# A nanobody against a bacterial response regulator

The target is a response regulator from Gammaproteobacteria, possibly just one domain of the protein. The site spans a helical stretch from P65 to E73, a strand from V82 to I85, nearby loops and the N-terminus.

Target sequence: MKPLQRILHVEDDISIQEVTKLALEVVGGLEITSCDDGQAAIARAHEWQPDLVLLDVMMPGIDGPTTLAKLREQPSTQSIPVVFIPPHSRGC

Starting nanobody: QVQLQESGGGLVQAGGSLRLSCVASGRPSDLISMVWFRQAPGKERKFVAAIQGSYTYYAESVKGRFTISRDNAKNTVHLQMNSLKPEDTAVYYCHSDSLVRLRAYWGKGTQVTVSS

Computed backbone of the complex, before any changes:
Amino acid sequence: MKPLQRILHVEDDISIQEVTKLALEVVGGLEITSCDDGQAAIARAHEWQPDLVLLDVMMPGIDGPTTLAKLREQPSTQSIPVVFIPPHSRGC
Amino acid sequence: QVQLQESGGGLVQAGGSLRLSCVASGRPSDLISMVWFRQAPGKERKFVAAIQGSYTYYAESVKGRFTISRDNAKNTVHLQMNSLKPEDTAVYYCHSDSLVRLRAYWGKGTQVTVSS
């Protein structure tokens, strides 16, 4: 079983990128790299070979589900698991 | 290991409906989402719909016509396909990922053919 260590976070909001990175690196001891759009995520996943992609569904440009489809078309990334980030609740 | 099995495909006339099912067996609790892809002859696989927890996602080309749903007690995901068009003709694949195994799983596919 391969340990989960490297996470690619695909998120267009820089403040959410920063909070997520702090939480996951400090608390979980994980290595996080962030991308702000789906096209960049496809290239970075190829180059960096993360263990997991966290994928925001609602992004400008190509959305999360489209990014997933493209990752599954690329041989180097077609087996990397993807988790969708659900929409956030406000005022809770 | 996890096994995914699709069913419900067939031949239908344009405007008709089909209901696909994907049953997960083995270690279905390891799966985080269930995703439908489709592949037309000579084309790349394309995203159709996904369900993760209580959230659903759809390709623009199927919004309003297709509905994905989950029956957790039976480890089954359904794709209700209404108002079918000839361009919906494809092999439909069920797909999921496991964080426990860091692996992707695919079913063998079920053929949907929509005649004009």
């Amino acid at each position: 079983m391969k340990p989960l260590q490297r996470i690619l976070h695909v998120e267009d909001d820089i403040s959410i990128q920063e909070v997520t990175k702090l939480a996951l690196e400090v608390v979980g001891g994980l290595e996080i790299t962030s991308c702000d759009d789906g096209q960049a995520a496809i290239a970075r996943a190829h180059e960096w070979q993360p263990d997991l992609v966290l994928l925001d569904v609602m992004m400008p440009g190509i959305d999360g589900p489209t990014t997933l489809a493209k990752l599954r078309e690329q041989p180097s990334t077609q087996s990397i698991p993807v988790v969708f980030i659900p929409p956030h609740s406000r005022g809770c | 290991q996890v096994q995914l099995q699709e069913s419900g495909g067939g031949l239908v006339q344009a405007g008709g409906s089909l209901r696909l099912s994907c049953v997960a067996s083995g270690r279905p609790s390891d799966l985080i989402s269930m995703v439908w892809f489709r592949q037309a002859p000579g084309k790349e696989r394309k995203f159709v719909a996904a369900i993760q927890g209580s959230y659903t996602y759809y390709a623009e080309s199927v919004k309003g016509r297709f509905t994905i749903s989950r029956d957790n007690a039976k480890n089954t995901v359904h794709l209700q396909m209404n108002s079918l068009k000839p361009e919906d003709t494809a092999v439909y694949y069920c797909h999921s990922d496991s964080l426990v195994r860091l692996r992707a799983y695919w079913g063998k596919g079920t053929q949907v053919t929509v005649s004009s």

Every structure here is computed, and every binding outcome is inferred from those models without any measurement. Numbering runs sequentially along each chain rather than following an antibody scheme. Mutations are always in the binder, and each candidate is built on and compared with the template, the best design so far.

## CDR3 and the target's N-terminus

L102 in CDR3 rests against target K2 and P81. Where does L102->R land relative to the template?

Prediction: above it. The arginine hydrogen-bonds to the backbone of target K2 and P3, lies against L4 and forms a salt bridge with D51, while binder L99 loses touch with target V83. A long, positive side chain probably suits this spot because it reaches polar partners that leucine cannot use. This candidate becomes the template.

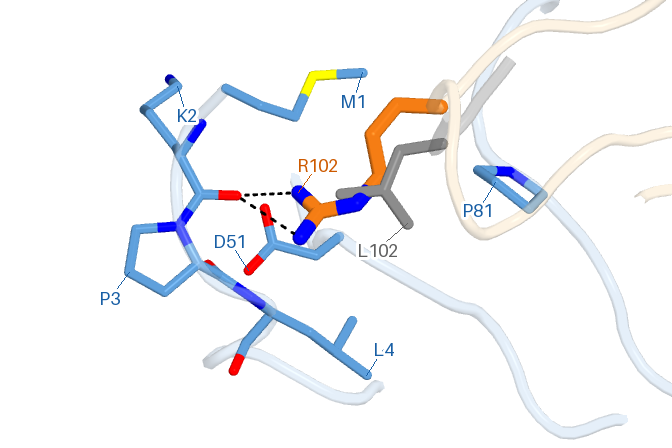
L102->R beside target K2, P3, L4 and D51, with the old side chain gray, the new one orange and target residues blue. The close-ups each come from a single predicted structure, whose polar contacts are dashed; the text follows the consensus of the predictions, so the two can differ.

## The CDR2 and CDR3 loops

Y55 in CDR2 touches target P86, while R101 in CDR3 has no lasting contact. Is Y55->W with R101->E positive, negative or null for affinity?

Prediction: most likely positive. W55 spreads across target V57, F84, P86 and P87, whereas E101 only grazes M1. Binder Y57 shifts from target F84 to M58 and P65, binder A104 meets target R72, and binder V35 leaves target L68. The larger ring covering a hydrophobic patch is a plausible cause, though neither mutation is tested alone. Both join the template.

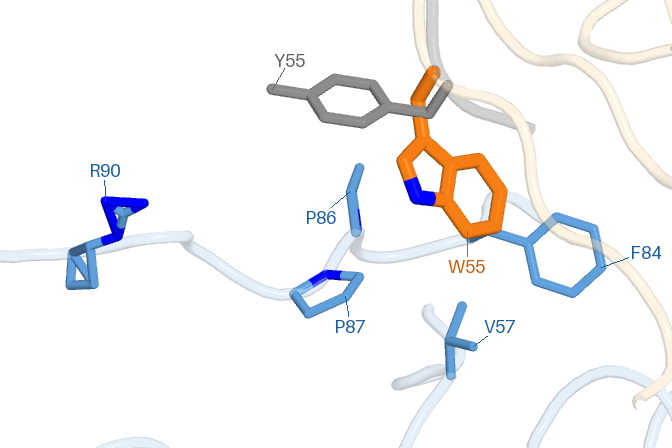
Y55->W with target V57, F84, P86 and P87.

A104 in CDR3 now sits against target R72. Would A104->R leave binding unaffected?

Prediction: no, binding drops sharply. The model finds no reliable pose, so there are no new contacts to read. Added bulk and a positive charge beside R72 may be the trouble.

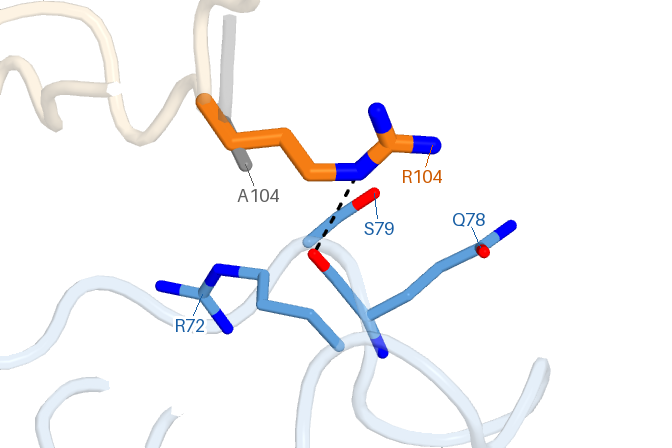
A104->R near target R72, Q78 and S79.

In CDR2, Q52 lies against target F84 and hydrogen-bonds to its backbone, while Y57 covers target V57, M58 and P65. True or false: Q52->V with Y57->M costs binding.

Prediction: true, and the loss is large. No convincing complex emerges. Valine cannot make the side-chain hydrogen bond and methionine lacks the flat ring, so either change could be responsible.

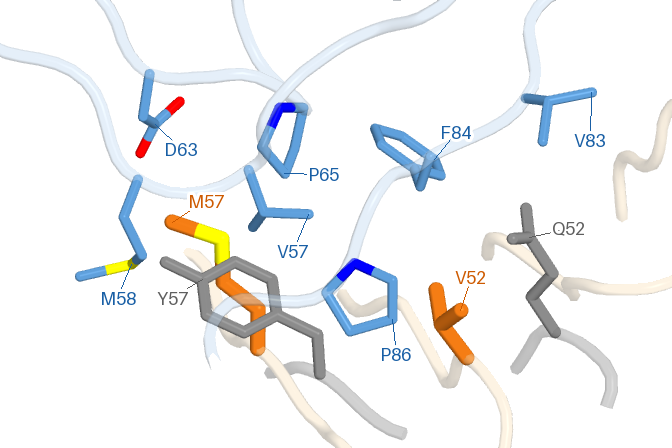
Q52->V and Y57->M near target V57, M58, P65 and F84.

The template keeps A104 against target R72. Is A104->Q an upgrade?

Prediction: no, a downgrade. The glutamine hydrogen-bonds to target R72 and the backbone of Q78, so the contacts alone do not explain the loss. Since uncharged glutamine also fares poorly, size may matter here.

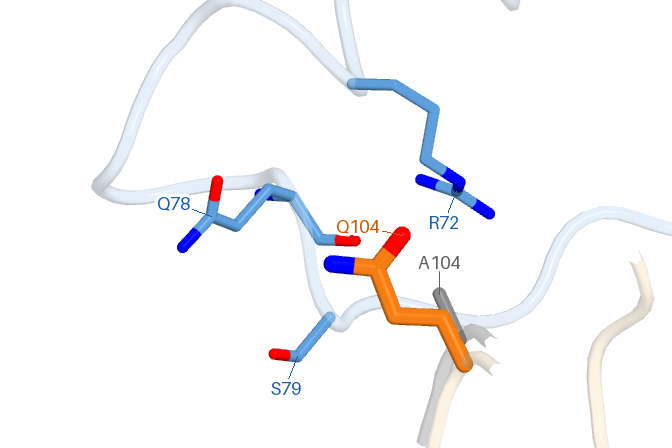
A104->Q among target R72, Q78 and S79.

In CDR3, E101 grazes target M1 and R103 grazes target S79. Does E101->F with R103->Q deserve priority?

Prediction: not particularly, as binding is about unchanged. The new side chains brush the same residues just as lightly. Both positions seem too peripheral for their chemistry to count for much.

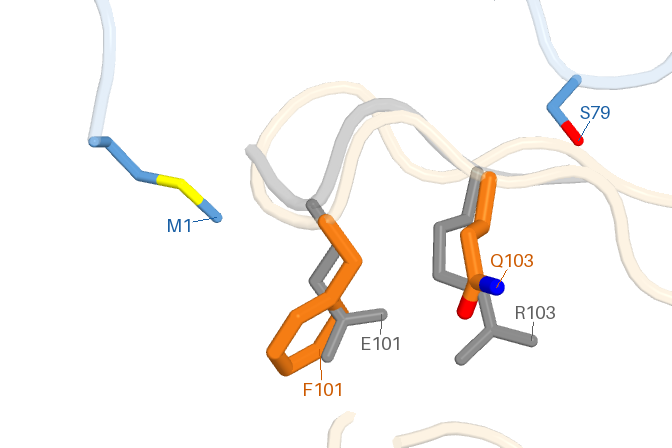
E101->F and R103->Q with target M1 and S79.

Binder Y57 covers target V57, M58 and P65, and E101 skims target M1. Where does Y57->F with E101->Q land?

Prediction: on par with the template. F57 keeps target V57 and P65 but releases M58, and Q101 has no steady partner. Binder V35 regains target L68, while binder R102 loses some contact with target P3 and D51. The tyrosine hydroxyl appears dispensable.

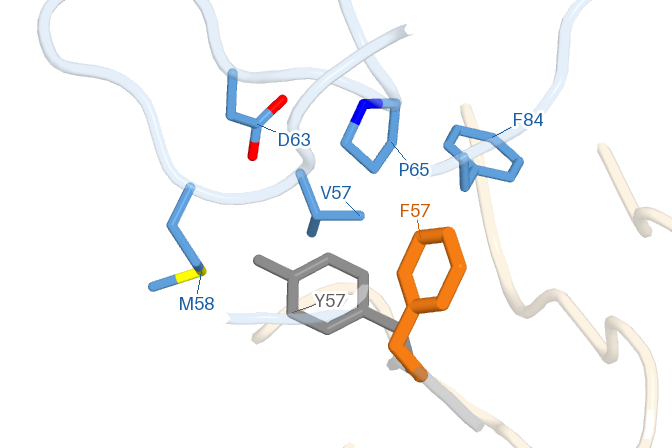
Y57->F near target V57, M58 and P65.

With the tyrosine still on those target residues, is Y57->W positive, negative or null?

Prediction: most likely null. Tryptophan holds on to target V57 and trades M58 and P65 for F84. This hydrophobic surface seems to accept different aromatic rings about equally.

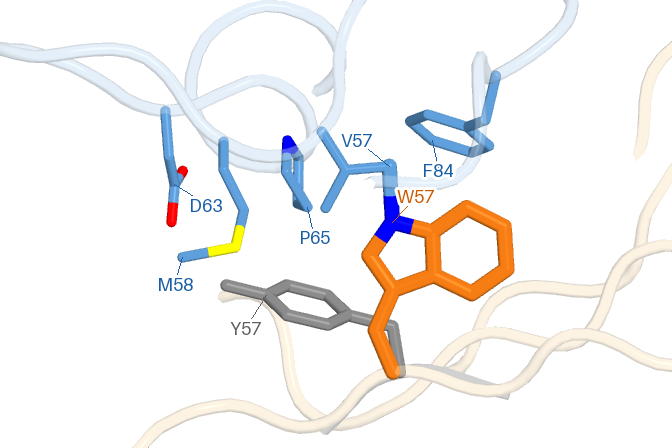
Y57->W near target V57, M58, P65 and F84.

## Around target R72

D97 in CDR3 forms a salt bridge with target R72, touches P81 and hydrogen-bonds to the backbone of V82. Would D97->E leave binding unaffected?

Prediction: no, binding drops. Glutamate retains all these interactions and adds packing against V82, so no missing contact accounts for the result. The longer side chain may fit with more strain where aspartate already reaches.

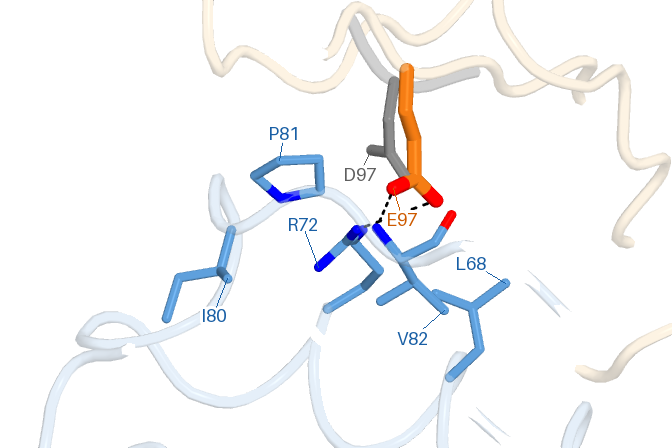
D97->E beside target R72, P81 and V82.

H95 in CDR3 leans on target R72 and hydrogen-bonds to it, while S33 in CDR1 has no stable contact. True or false: S33->V with H95->K costs binding.

Prediction: true, and heavily. The model cannot place the binder with confidence. Lysine would bring a positive charge up to R72, a plausible problem, but the valine's share is unknown.

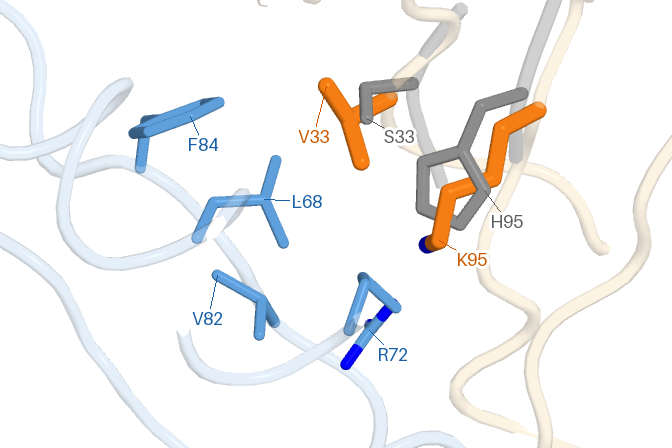
S33->V and H95->K near target L68, R72, V82 and F84.

## Target M1 and F84

V100 in CDR3 makes only glancing contact with target M1. Is V100->L an upgrade?

Prediction: no, a sideways move. Leucine is similarly detached, although binder V35 picks up target L68. There is probably little surface here to bury.

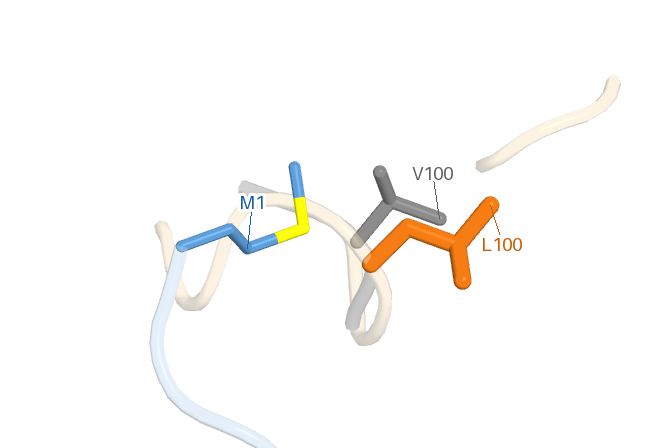
V100->L beside target M1.

A50 in CDR2 hardly reaches target F84. Does A50->L deserve priority?

Prediction: yes, binding rises. Leucine settles against F84, and binder W55 gains contact with target I85. The larger hydrophobic side chain likely fills space that alanine leaves empty. This candidate becomes the template.

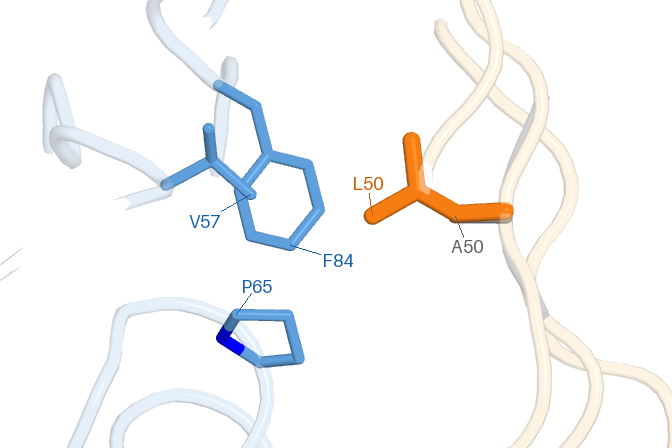
A50->L with target V57, P65 and F84.

## Along CDR3 and into CDR1

In this template, A104 still rests on target R72. Where does A104->R land with L50 present?

Prediction: below the template. This time there is a pose, with arginine hydrogen-bonding to target Q78 and lying against S79, and binder L50 also touching target P65. Those additions apparently do not repay the cost of a long side chain where alanine fits.

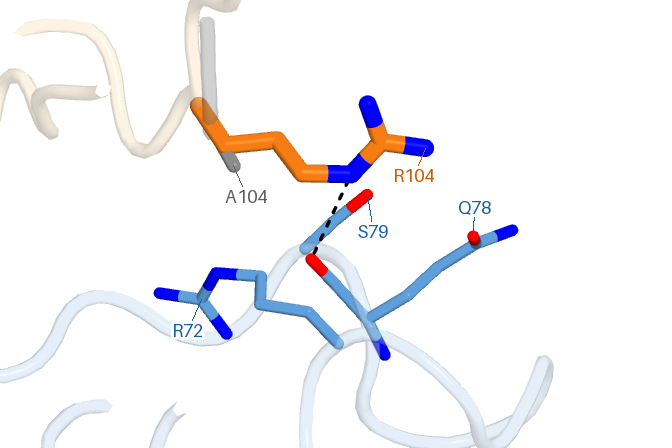
A104->R with target R72, Q78 and S79.

V100 still just brushes target M1. Is V100->I positive, negative or null?

Prediction: most likely null. Isoleucine makes no persistent contact, consistent with a position at the margin. A salt bridge appears between framework E44 and target K70, without evident benefit.

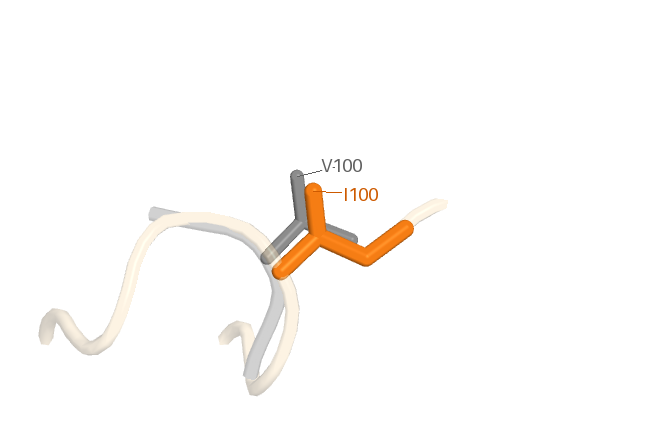
V100->I, with no target residue close enough to be drawn.

D97 still links target R72 to the backbone of target V82. Would D97->K leave binding unaffected?

Prediction: no, binding falls steeply, and no trustworthy pose remains. Reversing the charge presumably turns attraction to R72 into repulsion, while also removing the acceptor for the backbone hydrogen bond.

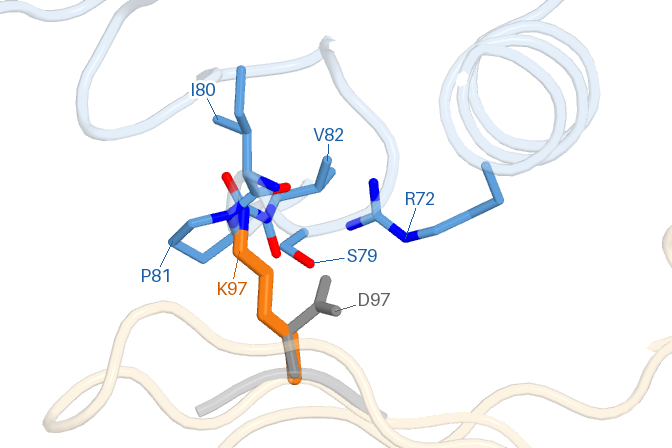
D97->K laid onto the earlier design's pose, near target R72, P81 and V82.

S33 now skims target F84, and A104 touches target R72. True or false: S33->D with A104->R costs binding.

Prediction: true. D33 only grazes target V82 and F84, while R104 reaches Q78 and S79 but presses its charge close to R72. Binder D97 loses its hydrogen bond to target V82, and R102 its salt bridge to target D51. Binder E44 and H95 gain target K70 and L68, respectively. R104 is the likelier cause, since it also lowers predicted binding alone.

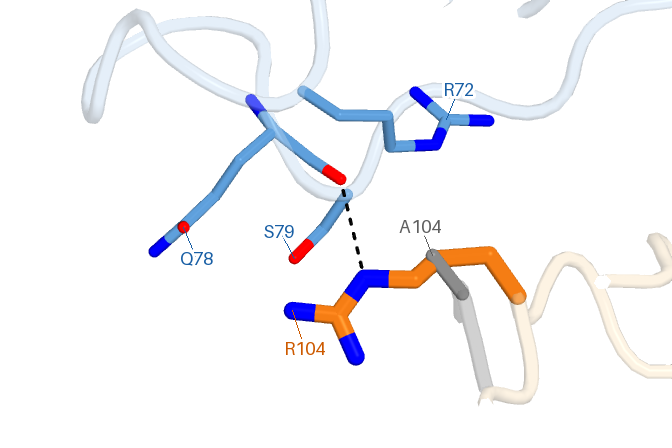
A104->R against target R72, Q78 and S79.

S33 and R103 lightly touch target F84 and S79, respectively. Is S33->D with R103->S an upgrade?

Prediction: no, a sideways move. D33 brushes target V82 and F84, S103 brushes S79, and binder H95 adds contact with target L68. Aspartate seems tolerated at 33, which further implicates R104 in the previous candidate.

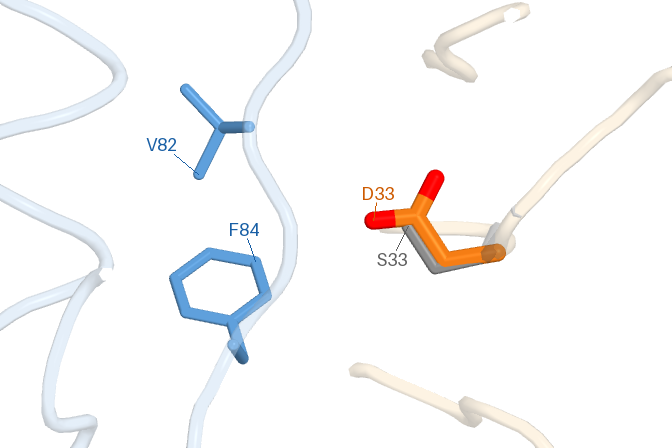
S33->D near target V82 and F84.

## What this target wants

The best design carries A50->L, Y55->W, R101->E and L102->R. Its predicted binding is far better than the starting nanobody's, and the modelled interface is moderately confident.

Final sequence: QVQLQESGGGLVQAGGSLRLSCVASGRPSDLISMVWFRQAPGKERKFVALIQGSWTYYAESVKGRFTISRDNAKNTVHLQMNSLKPEDTAVYYCHSDSLVERRAYWGKGTQVTVSS

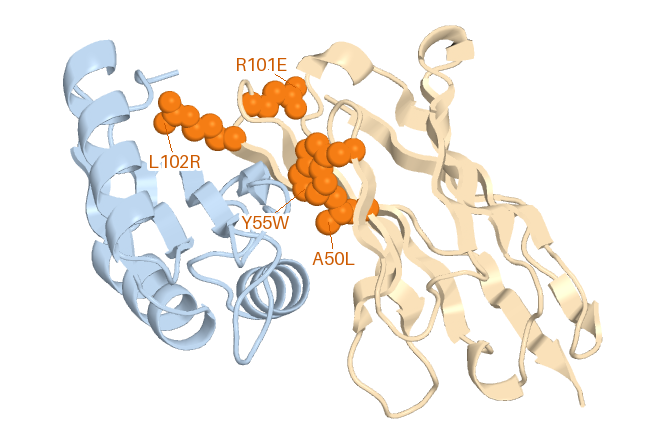
The final complex, with the target pale blue, the binder pale orange and side chains that differ from the start as orange spheres.

The predictions favor hydrophobic coverage by CDR2: leucine at 50 against target F84, tryptophan at 55 across target V57 and F84 to P87, and an aromatic ring at 57. Binder Q52 supplies a backbone hydrogen bond and seems worth keeping, though it is never changed alone.

In CDR3, they favor arginine at 102 for target D51 and the N-terminal backbone. Around target R72, they favor a short acidic side chain at 97, histidine at 95 and a small alanine at 104. Binder I32, F37, F47, L99 and W106 add packing but remain untested.

The changes to avoid are longer side chains at 97 or 104 and positive charge near target R72, even where the model draws extra hydrogen bonds. Binder positions 100, 101 and 103 tolerate the swaps tried in later candidates, with little predicted gain.